The starting design is an 80-residue minibinder that sits against a loop-rich surface of a 3CxxC-type domain-containing protein from Bimuria novae-zelandiae CBS 107.79. Every structure and outcome here reflects a computed picture of the interface, and none comes from an experiment.

Target sequence: MTKKKNKPKSKSDGPGPPPEQPKRLNKRITYVYPRWNKAVSTAVSPYIGRVYFHPGVTDRDAIREHETHVMGKFTCSDKSCKMKAWSSKMISIVIQKYPGNEYNAIIYNQRCKKCNNLGCLHLDKECYIERVAYRLKQWAGLMMEKPYYAEKKGPPHKSKLCEGCKRGVCRERDGD

Starting binder sequence: MELEDLSIEEQERLLREDGDQFLRLFAAAARRNRAAGETVSSASALLAYSYFRANGYQKQEDEKGLSPEEYAAEVAESIP

Here is the predicted structure of the unmutated complex.
Amino acid sequence: MTKKKNKPKSKSDGPGPPPEQPKRLNKRITYVYPRWNKAVSTAVSPYIGRVYFHPGVTDRDAIREHETHVMGKFTCSDKSCKMKAWSSKMISIVIQKYPGNEYNAIIYNQRCKKCNNLGCLHLDKECYIERVAYRLKQWAGLMMEKPYYAEKKGPPHKSKLCEGCKRGVCRERDGD
Amino acid sequence: MELEDLSIEEQERLLREDGDQFLRLFAAAARRNRAAGETVSSASALLAYSYFRANGYQKQEDEKGLSPEEYAAEVAESIP
Repeated sequence: MTKKKNKPKSKSDGPGPPPEQPKRLNKRITYVYPRWNKAVSTAVSPYIGRVYFHPGVTDRDAIREHETHVMGKFTCSDKSCKMKAWSSKMISIVIQKYPGNEYNAIIYNQRCKKCNNLGCLHLDKECYIERVAYRLKQWAGLMMEKPYYAEKKGPPHKSKLCEGCKRGVCRERDGD
Repeated sequence: MELEDLSIEEQERLLREDGDQFLRLFAAAARRNRAAGETVSSASALLAYSYFRANGYQKQEDEKGLSPEEYAAEVAESIP
């Protein structure tokens, strides 16, 4: 009497291969960080009072606007991509002033040079806070010291991979 | 006008027509309720959350454990 072994048929080889992970492509063109406002507001409040993050997505009511850069790391949203991650010191940010001691700061995504997919941004918080606070104080006519992060160097800006450059809001010169 | 003066359907309409005004009303309501030891209704918080998701709001590392409602309430602290 022969006992049949119950072997499940599987297309994957070997014991316990992980299930295939779904491809997760980031579609986000821009990022905003409203919860970092506590730190921005703390940095500026001795000079210009408490500030608030402007909630709107349109910039029609902006009183002032400034284009500059921040730094951080991206991970490629395509997990099969050999690039995996890249750092940038030239991440496009647009800082906007609104009435009522309000501001917005819109950061533009970058694309992977290998697969052209949008990155997942891991922004340097300290750089963001310093850059936004500096701009707000400059608009109030106060601080003239050059920001620490404005002197950092990095690779040349790849405008074809920068969503800010595609939209005409990316300043080429570092320093603000 | 306060957020609680609007039905959820009216809040949905306001969000579509003037998302900025909806968010300001939501933020004011969230602050009032937090001061009273309460939370804004789940329906209103989920509307705000859907707006944040659509408009590029980035969850920070310390926010990954927050429910949609909790995330929306925390963002409200930054909005006038």

On the binder's helix 2, D20, L23 and R24 meet target H54, P55 and G56, and R24 forms a salt bridge with target E102. The binder loop containing G56, Y57 and Q58 runs along target Y31 to P34. Binder E63 and E74 pair with target R35, while the binder's tail, S78 to P80, rests around target Y52, F53 and P55. Each step is compared with the baseline, the best design so far.

Q: What does V75Y+I79L do to the starting design?

A: Predicted affinity is much lower. Binder V75, on helix 4, lies against target P34 and R35, and binder I79 against target P55. The variant has no reliable pose. A bulky tyrosine or a differently branched leucine might fit poorly, but their effects cannot be separated.

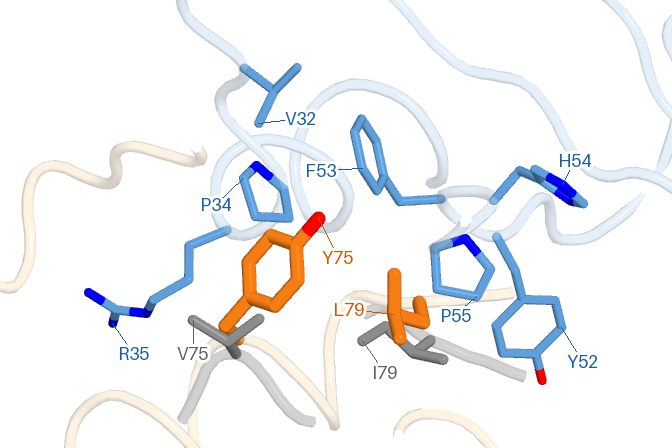
V75Y+I79L overlaid on the baseline pose near target P34, R35 and P55, with old side chains gray, new ones orange and target residues blue. Here and below, any dashes link polar atoms that lie close in one sampled model; the text counts only contacts that most of the models share.

Q: How does Y57R fare in the binder's loop?

A: It gives far lower predicted affinity. The tyrosine nestles against target V32, P34 and F53 and hydrogen bonds to the backbone of target P55. The arginine variant cannot be placed with confidence; a flexible, charged side chain probably suits this nonpolar patch less than a ring does.

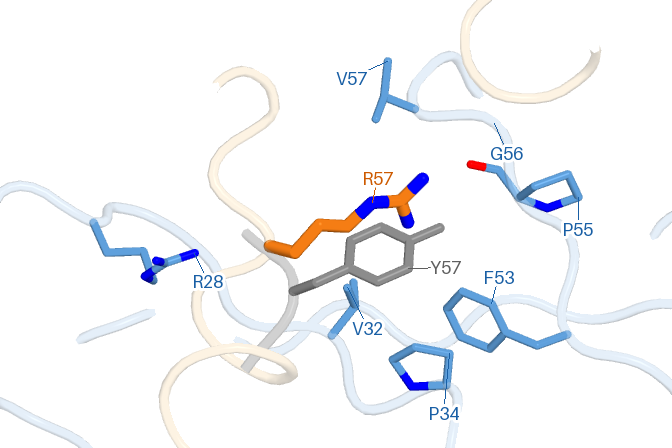
Y57R on the baseline pose, among target V32, P34, F53 and P55.

Q: What follows from L23F+S78H?

A: Predicted affinity falls steeply. Binder L23 touches target P55. Binder S78, ending helix 4, fits against target P34 and N37 and hydrogen bonds to the backbones of target P34 and F53. Either new ring could crowd its site, though the resulting pose is too uncertain to tell.

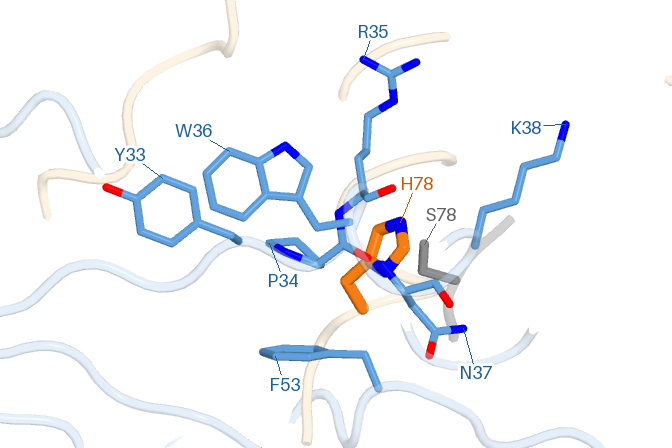
S78H on the baseline pose, beside target P34, N37 and F53.

Q: What about D20V, on helix 2?

A: The result is much lower predicted affinity. The aspartate rests on target G56 and hydrogen bonds to its backbone. Valine's side chain cannot form hydrogen bonds, but without a dependable pose it is unclear whether that explains the drop.

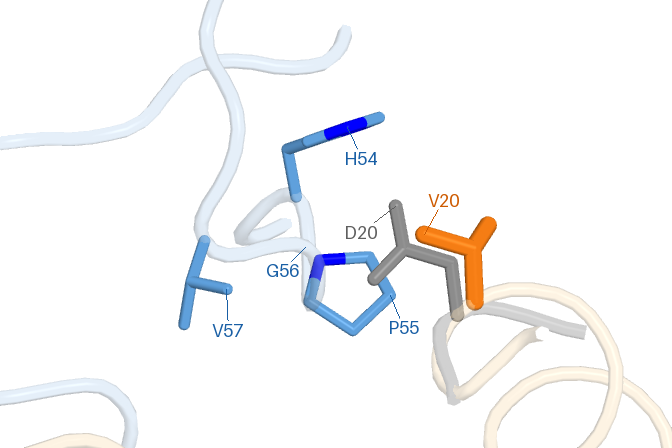
D20V on the baseline pose, near target H54, P55 and G56.

Q: How does D20W+E74Q compare?

A: Its predicted affinity is lower. Tryptophan puts a large ring where aspartate meets target G56, and glutamine removes the helix 4 charge that pairs with target R35. The new contacts are uncertain, as is each substitution's share of the loss.

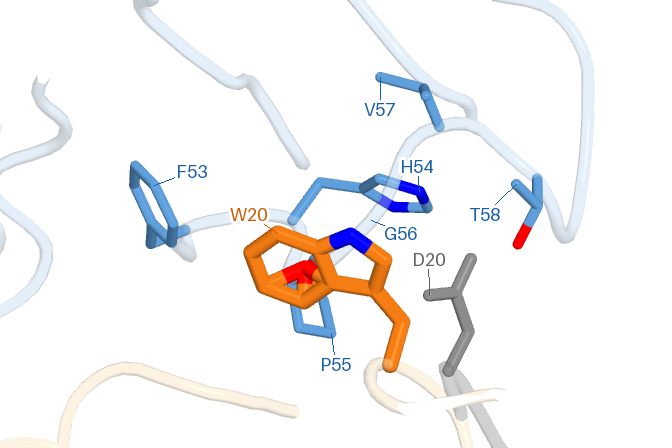
D20W with the target stretch from F53 to T58.

Q: What does E74L do by itself?

A: It lowers predicted affinity sharply. The glutamate both lies along target R35 and forms a salt bridge with it. Leucine offers a nonpolar surface but no charge, which may matter in this background, although no trustworthy pose shows it.

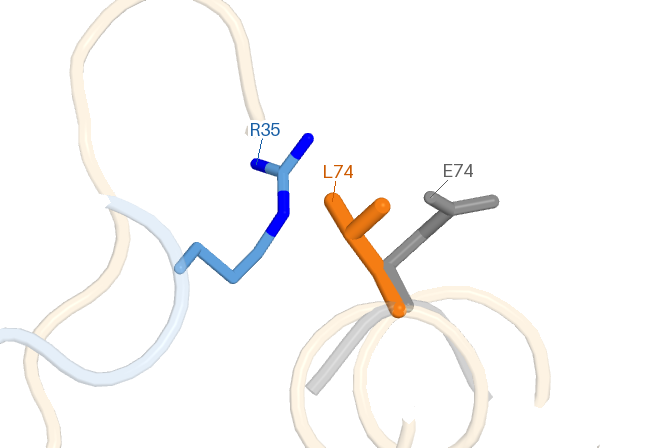
E74L on the baseline pose, next to target R35.

Q: Where does D20Q+P80L land?

A: Far below the baseline in predicted affinity. Glutamine lengthens and neutralizes the side chain facing target G56. Leucine replaces the binder's last residue, a rigid proline set against target Y52 and E102. The pose is unresolved, and either change could be responsible.

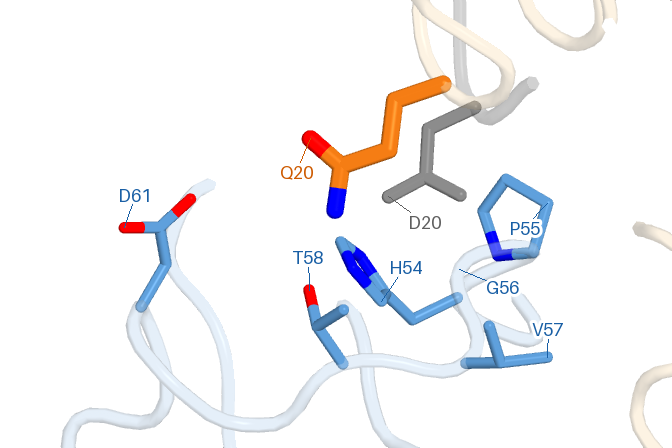
D20Q on the baseline pose, near target H54 to T58 and D61.

Q: What is the effect of V75D?

A: Predicted affinity is lower. Valine provides a compact nonpolar contact with target P34 and R35, whereas the aspartate variant has no convincing placement. An acid might seem suited to the nearby arginine, but partly burying a charge beside proline plausibly costs more than it returns.

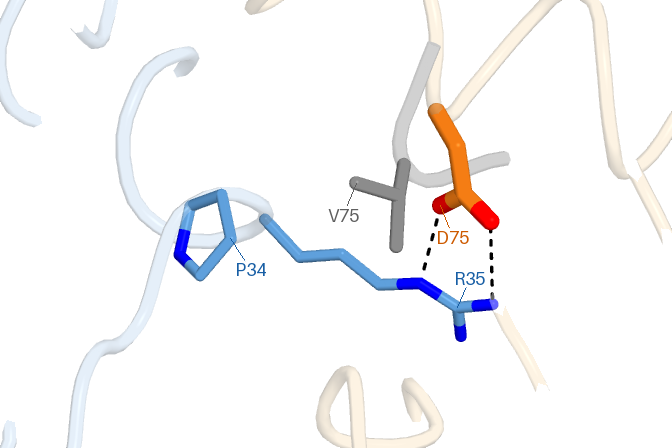
V75D beside target P34 and R35.

Q: What happens with D20V+E74L?

A: Predicted affinity is much higher, and this design becomes the baseline. Binder V20 only grazes target H54, P55 and G56, giving up aspartate's hydrogen bond. Binder L74 still lies against target R35, without the salt bridge. Binder R24 also loses its hydrogen bond to target H54 and its contact with target P55.

These contacts do not explain the gain. Each substitution alone is strongly unfavorable, so the benefit belongs to the pair, and adding up single effects would miss it.

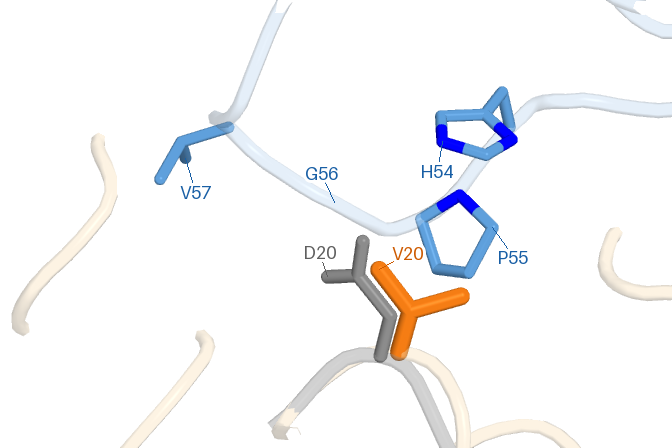
D20V beside target H54, P55, G56 and V57.

Q: With V20 and L74 carried forward, what does L23I+S78G do?

A: It leaves predicted affinity far lower, with no reliable pose. Isoleucine reshapes the binder's contact with target P55. Glycine removes the serine side chain beside target N37 and may loosen a helix end that hydrogen bonds to the backbones of target P34 and F53. This step cannot distinguish the two effects.

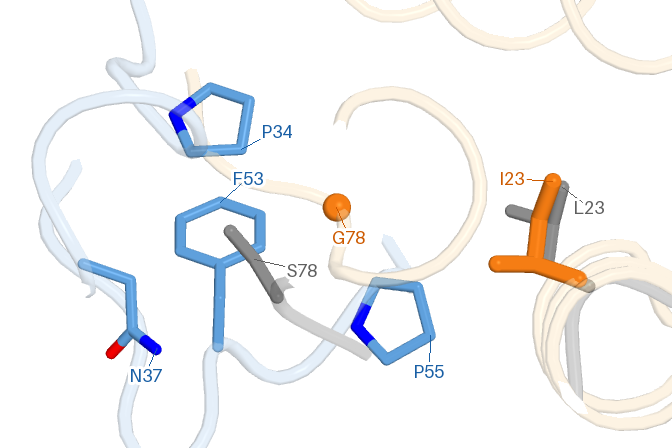
L23I+S78G on the baseline pose, with target P34, N37, F53 and P55.

Q: How does the design respond to Q60D?

A: With a large drop in predicted affinity. In the baseline, this loop glutamine leans on target W36 and hydrogen bonds to it. Aspartate is shorter and charged, so it may fail to reach the same partner, though its position is uncertain.

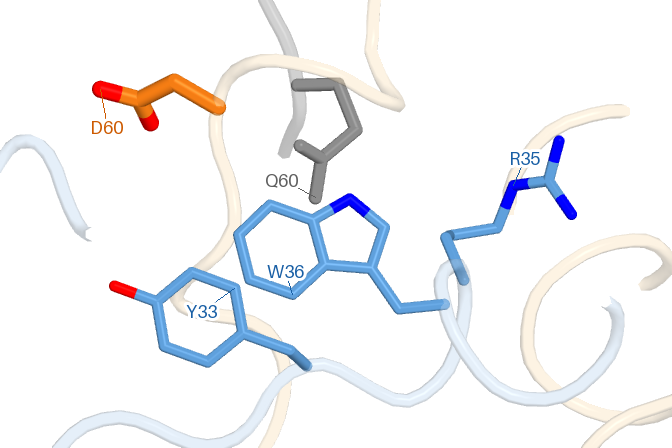
Q60D on the baseline pose, near target Y33, R35 and W36.

Q: What comes of V20H+G56Y?

A: Much lower predicted affinity. Binder V20 makes only glancing contact with target H54 to G56, while the binder's own G56 forms a main-chain hydrogen bond with target V32. Both substitutions add rings, and with no credible pose neither can be singled out here.

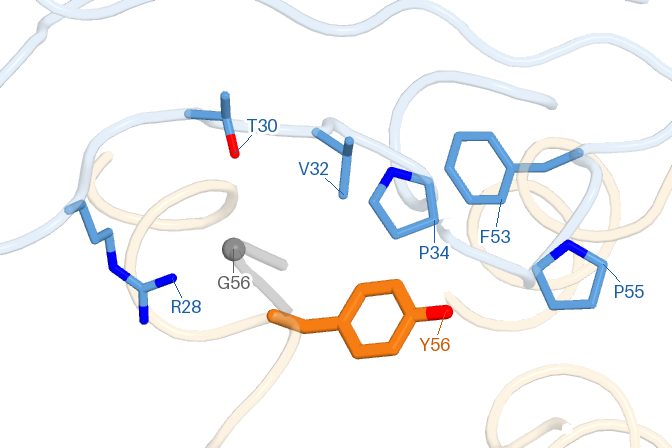
Binder G56Y on the baseline pose, near target R28, T30 and V32.

Q: And L23I alone?

A: Predicted affinity is far lower, and the binder's placement becomes uncertain. Leucine rests on target P55. Isoleucine is the same size but branches closer to the backbone, which may disturb that fit or helix 2 itself. The loss seen with L23I+S78G therefore need not come from glycine.

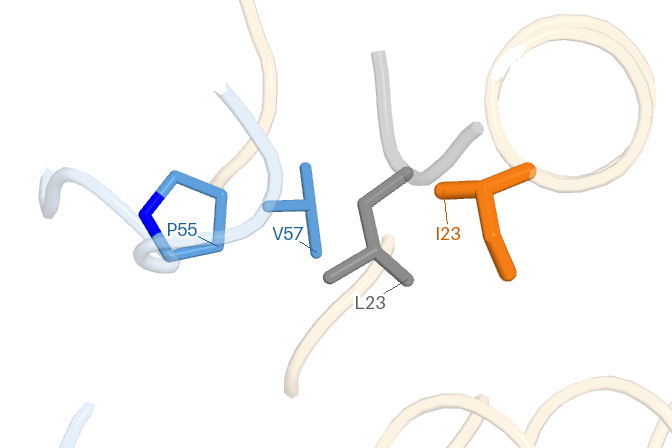
L23I beside target P55 and V57.

Q: What does S78N do at the end of helix 4?

A: It brings a steep fall in predicted affinity. Serine sits against target N37 and hydrogen bonds to the main chain at target P34 and F53. Asparagine is also polar but may be too large this close to the target backbone; no firm pose is available to check.

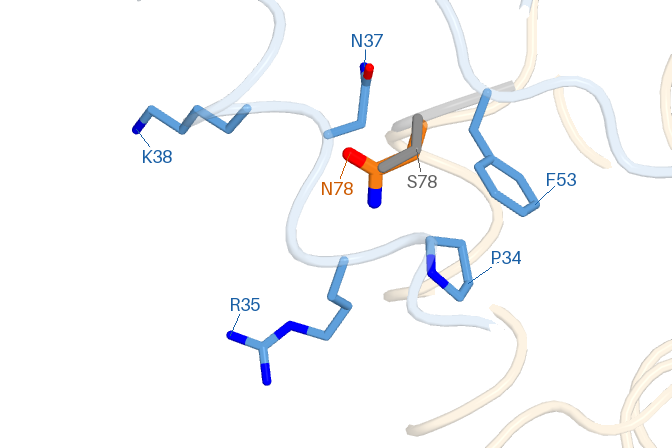
S78N among target P34, R35, N37, K38 and F53.

Q: How does G56Y fare on its own?

A: Predicted affinity is much lower, even without V20H, and the pose is unsettled. Glycine can adopt backbone angles that other residues resist, and the binder loop may need that freedom, or simply the space, to hydrogen bond with target V32.

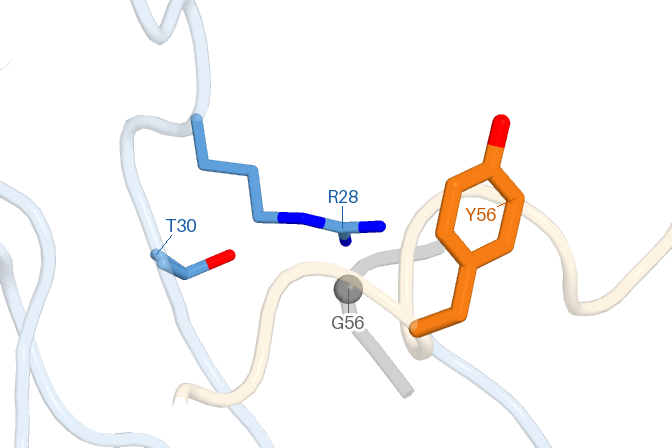
Binder G56Y on the baseline pose, next to target R28 and T30.

Q: What does Y71F change on helix 4?

A: Predicted affinity is higher, so F71 joins V20 and L74 in the baseline. Both rings lie against target R35, and phenylalanine lacks only the hydroxyl. Elsewhere, binder Y51 loses its hydrogen bond to the backbone of target P55, and binder V75 its contact with target R35. The hydroxyl may be poorly accommodated, but the contacts offer no clear reason for the gain.

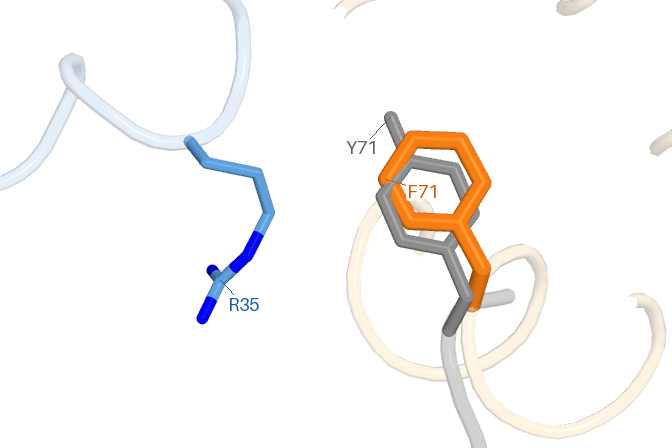
Y71F beside target R35.

Q: What is the outcome of V20E+Q60D?

A: Lower predicted affinity. Binder E20 reaches target P55 and G56, which valine only skims. However, binder D60 gives up glutamine's contacts with target R35 and W36 and just brushes target H122.

The whole binder shifts. Its R24 gains a hydrogen bond to target H54, its F52 meets target P34, and its Y51 switches from the backbone of target V57 to that of P55. Meanwhile, binder Q58 loses its main-chain bond to target V32, and binder E63 its packing against target R35. The losses apparently outweigh the gains, consistent with Q60D alone, though V20E may contribute.

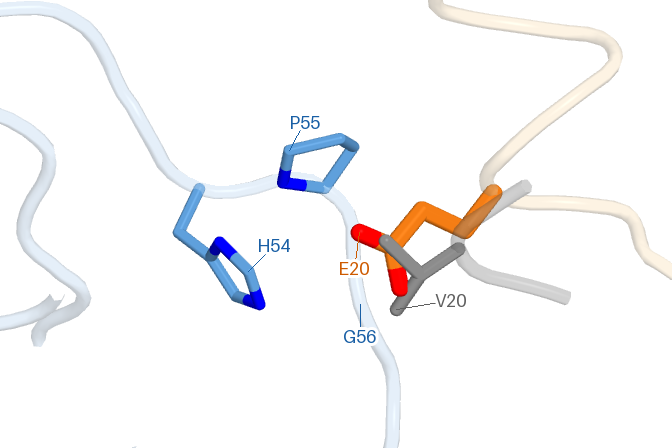
V20E beside target H54, P55 and G56.

Q: How does R24Y+R53E compare with the baseline?

A: Predicted affinity is higher, and both substitutions are kept. In the baseline, binder R24 touches target P55 and forms a salt bridge with target E102. Tyrosine lies against both and hydrogen bonds to target H54 and E102. On helix 3, binder R53 places a positive charge near target R28, whereas E53 makes a hydrogen bond to it through the backbone. Binder Y51 also moves its hydrogen bond from the backbone of target V57 to that of P55. A better-fitting ring and relief of charge repulsion are both plausible causes, but neither is tested alone.

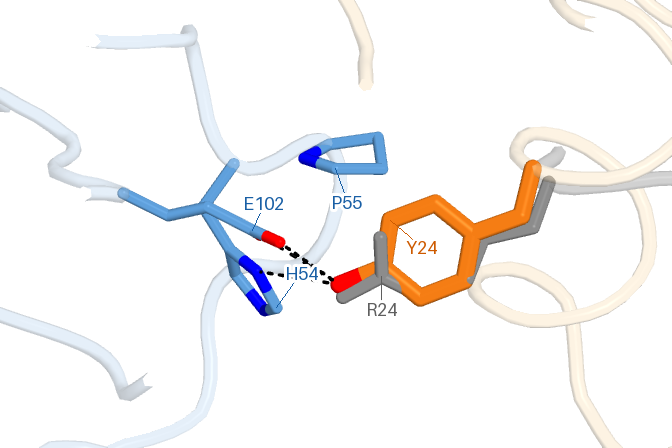
R24Y with target H54, P55 and E102.

The best design overall carries D20V+R24Y+R53E+Y71F+E74L. Its interface is modelled with confidence, and its predicted affinity is much higher than that of the start.

Final binder sequence: MELEDLSIEEQERLLREDGVQFLYLFAAAARRNRAAGETVSSASALLAYSYFEANGYQKQEDEKGLSPEEFAALVAESIP

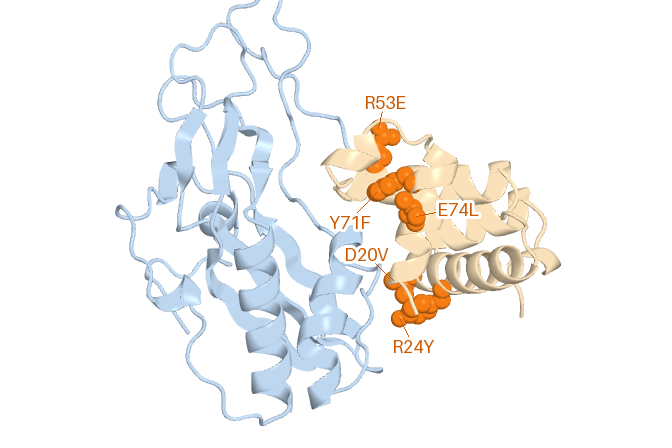
The final complex, with the target pale blue, the binder pale orange and side chains that differ from the start as orange spheres.

Against this target, the predictions favor a binder that follows the exposed backbone closely and covers the prolines P34 and P55. In the binder's loop, that means glycine at 56 beside target V32, tyrosine at 57 over target V32, P34 and F53, and glutamine at 60 reaching target W36. On its helices, they favor leucine at 23 against target P55, compact valine at 75 against target P34, and small, polar serine at 78.

Around target R35, the preferred arrangement combines a salt bridge from binder E63 with nonpolar contact from binder F71 and L74, although L74 is favored only together with V20. Binder Y24, spanning target H54 and E102, and binder E53, near target R28, are supported as a pair. The predictions argue against charge at binder positions 57 and 75, added bulk at 56 and 78, a short acid at 60, and even the modest change to isoleucine at 23.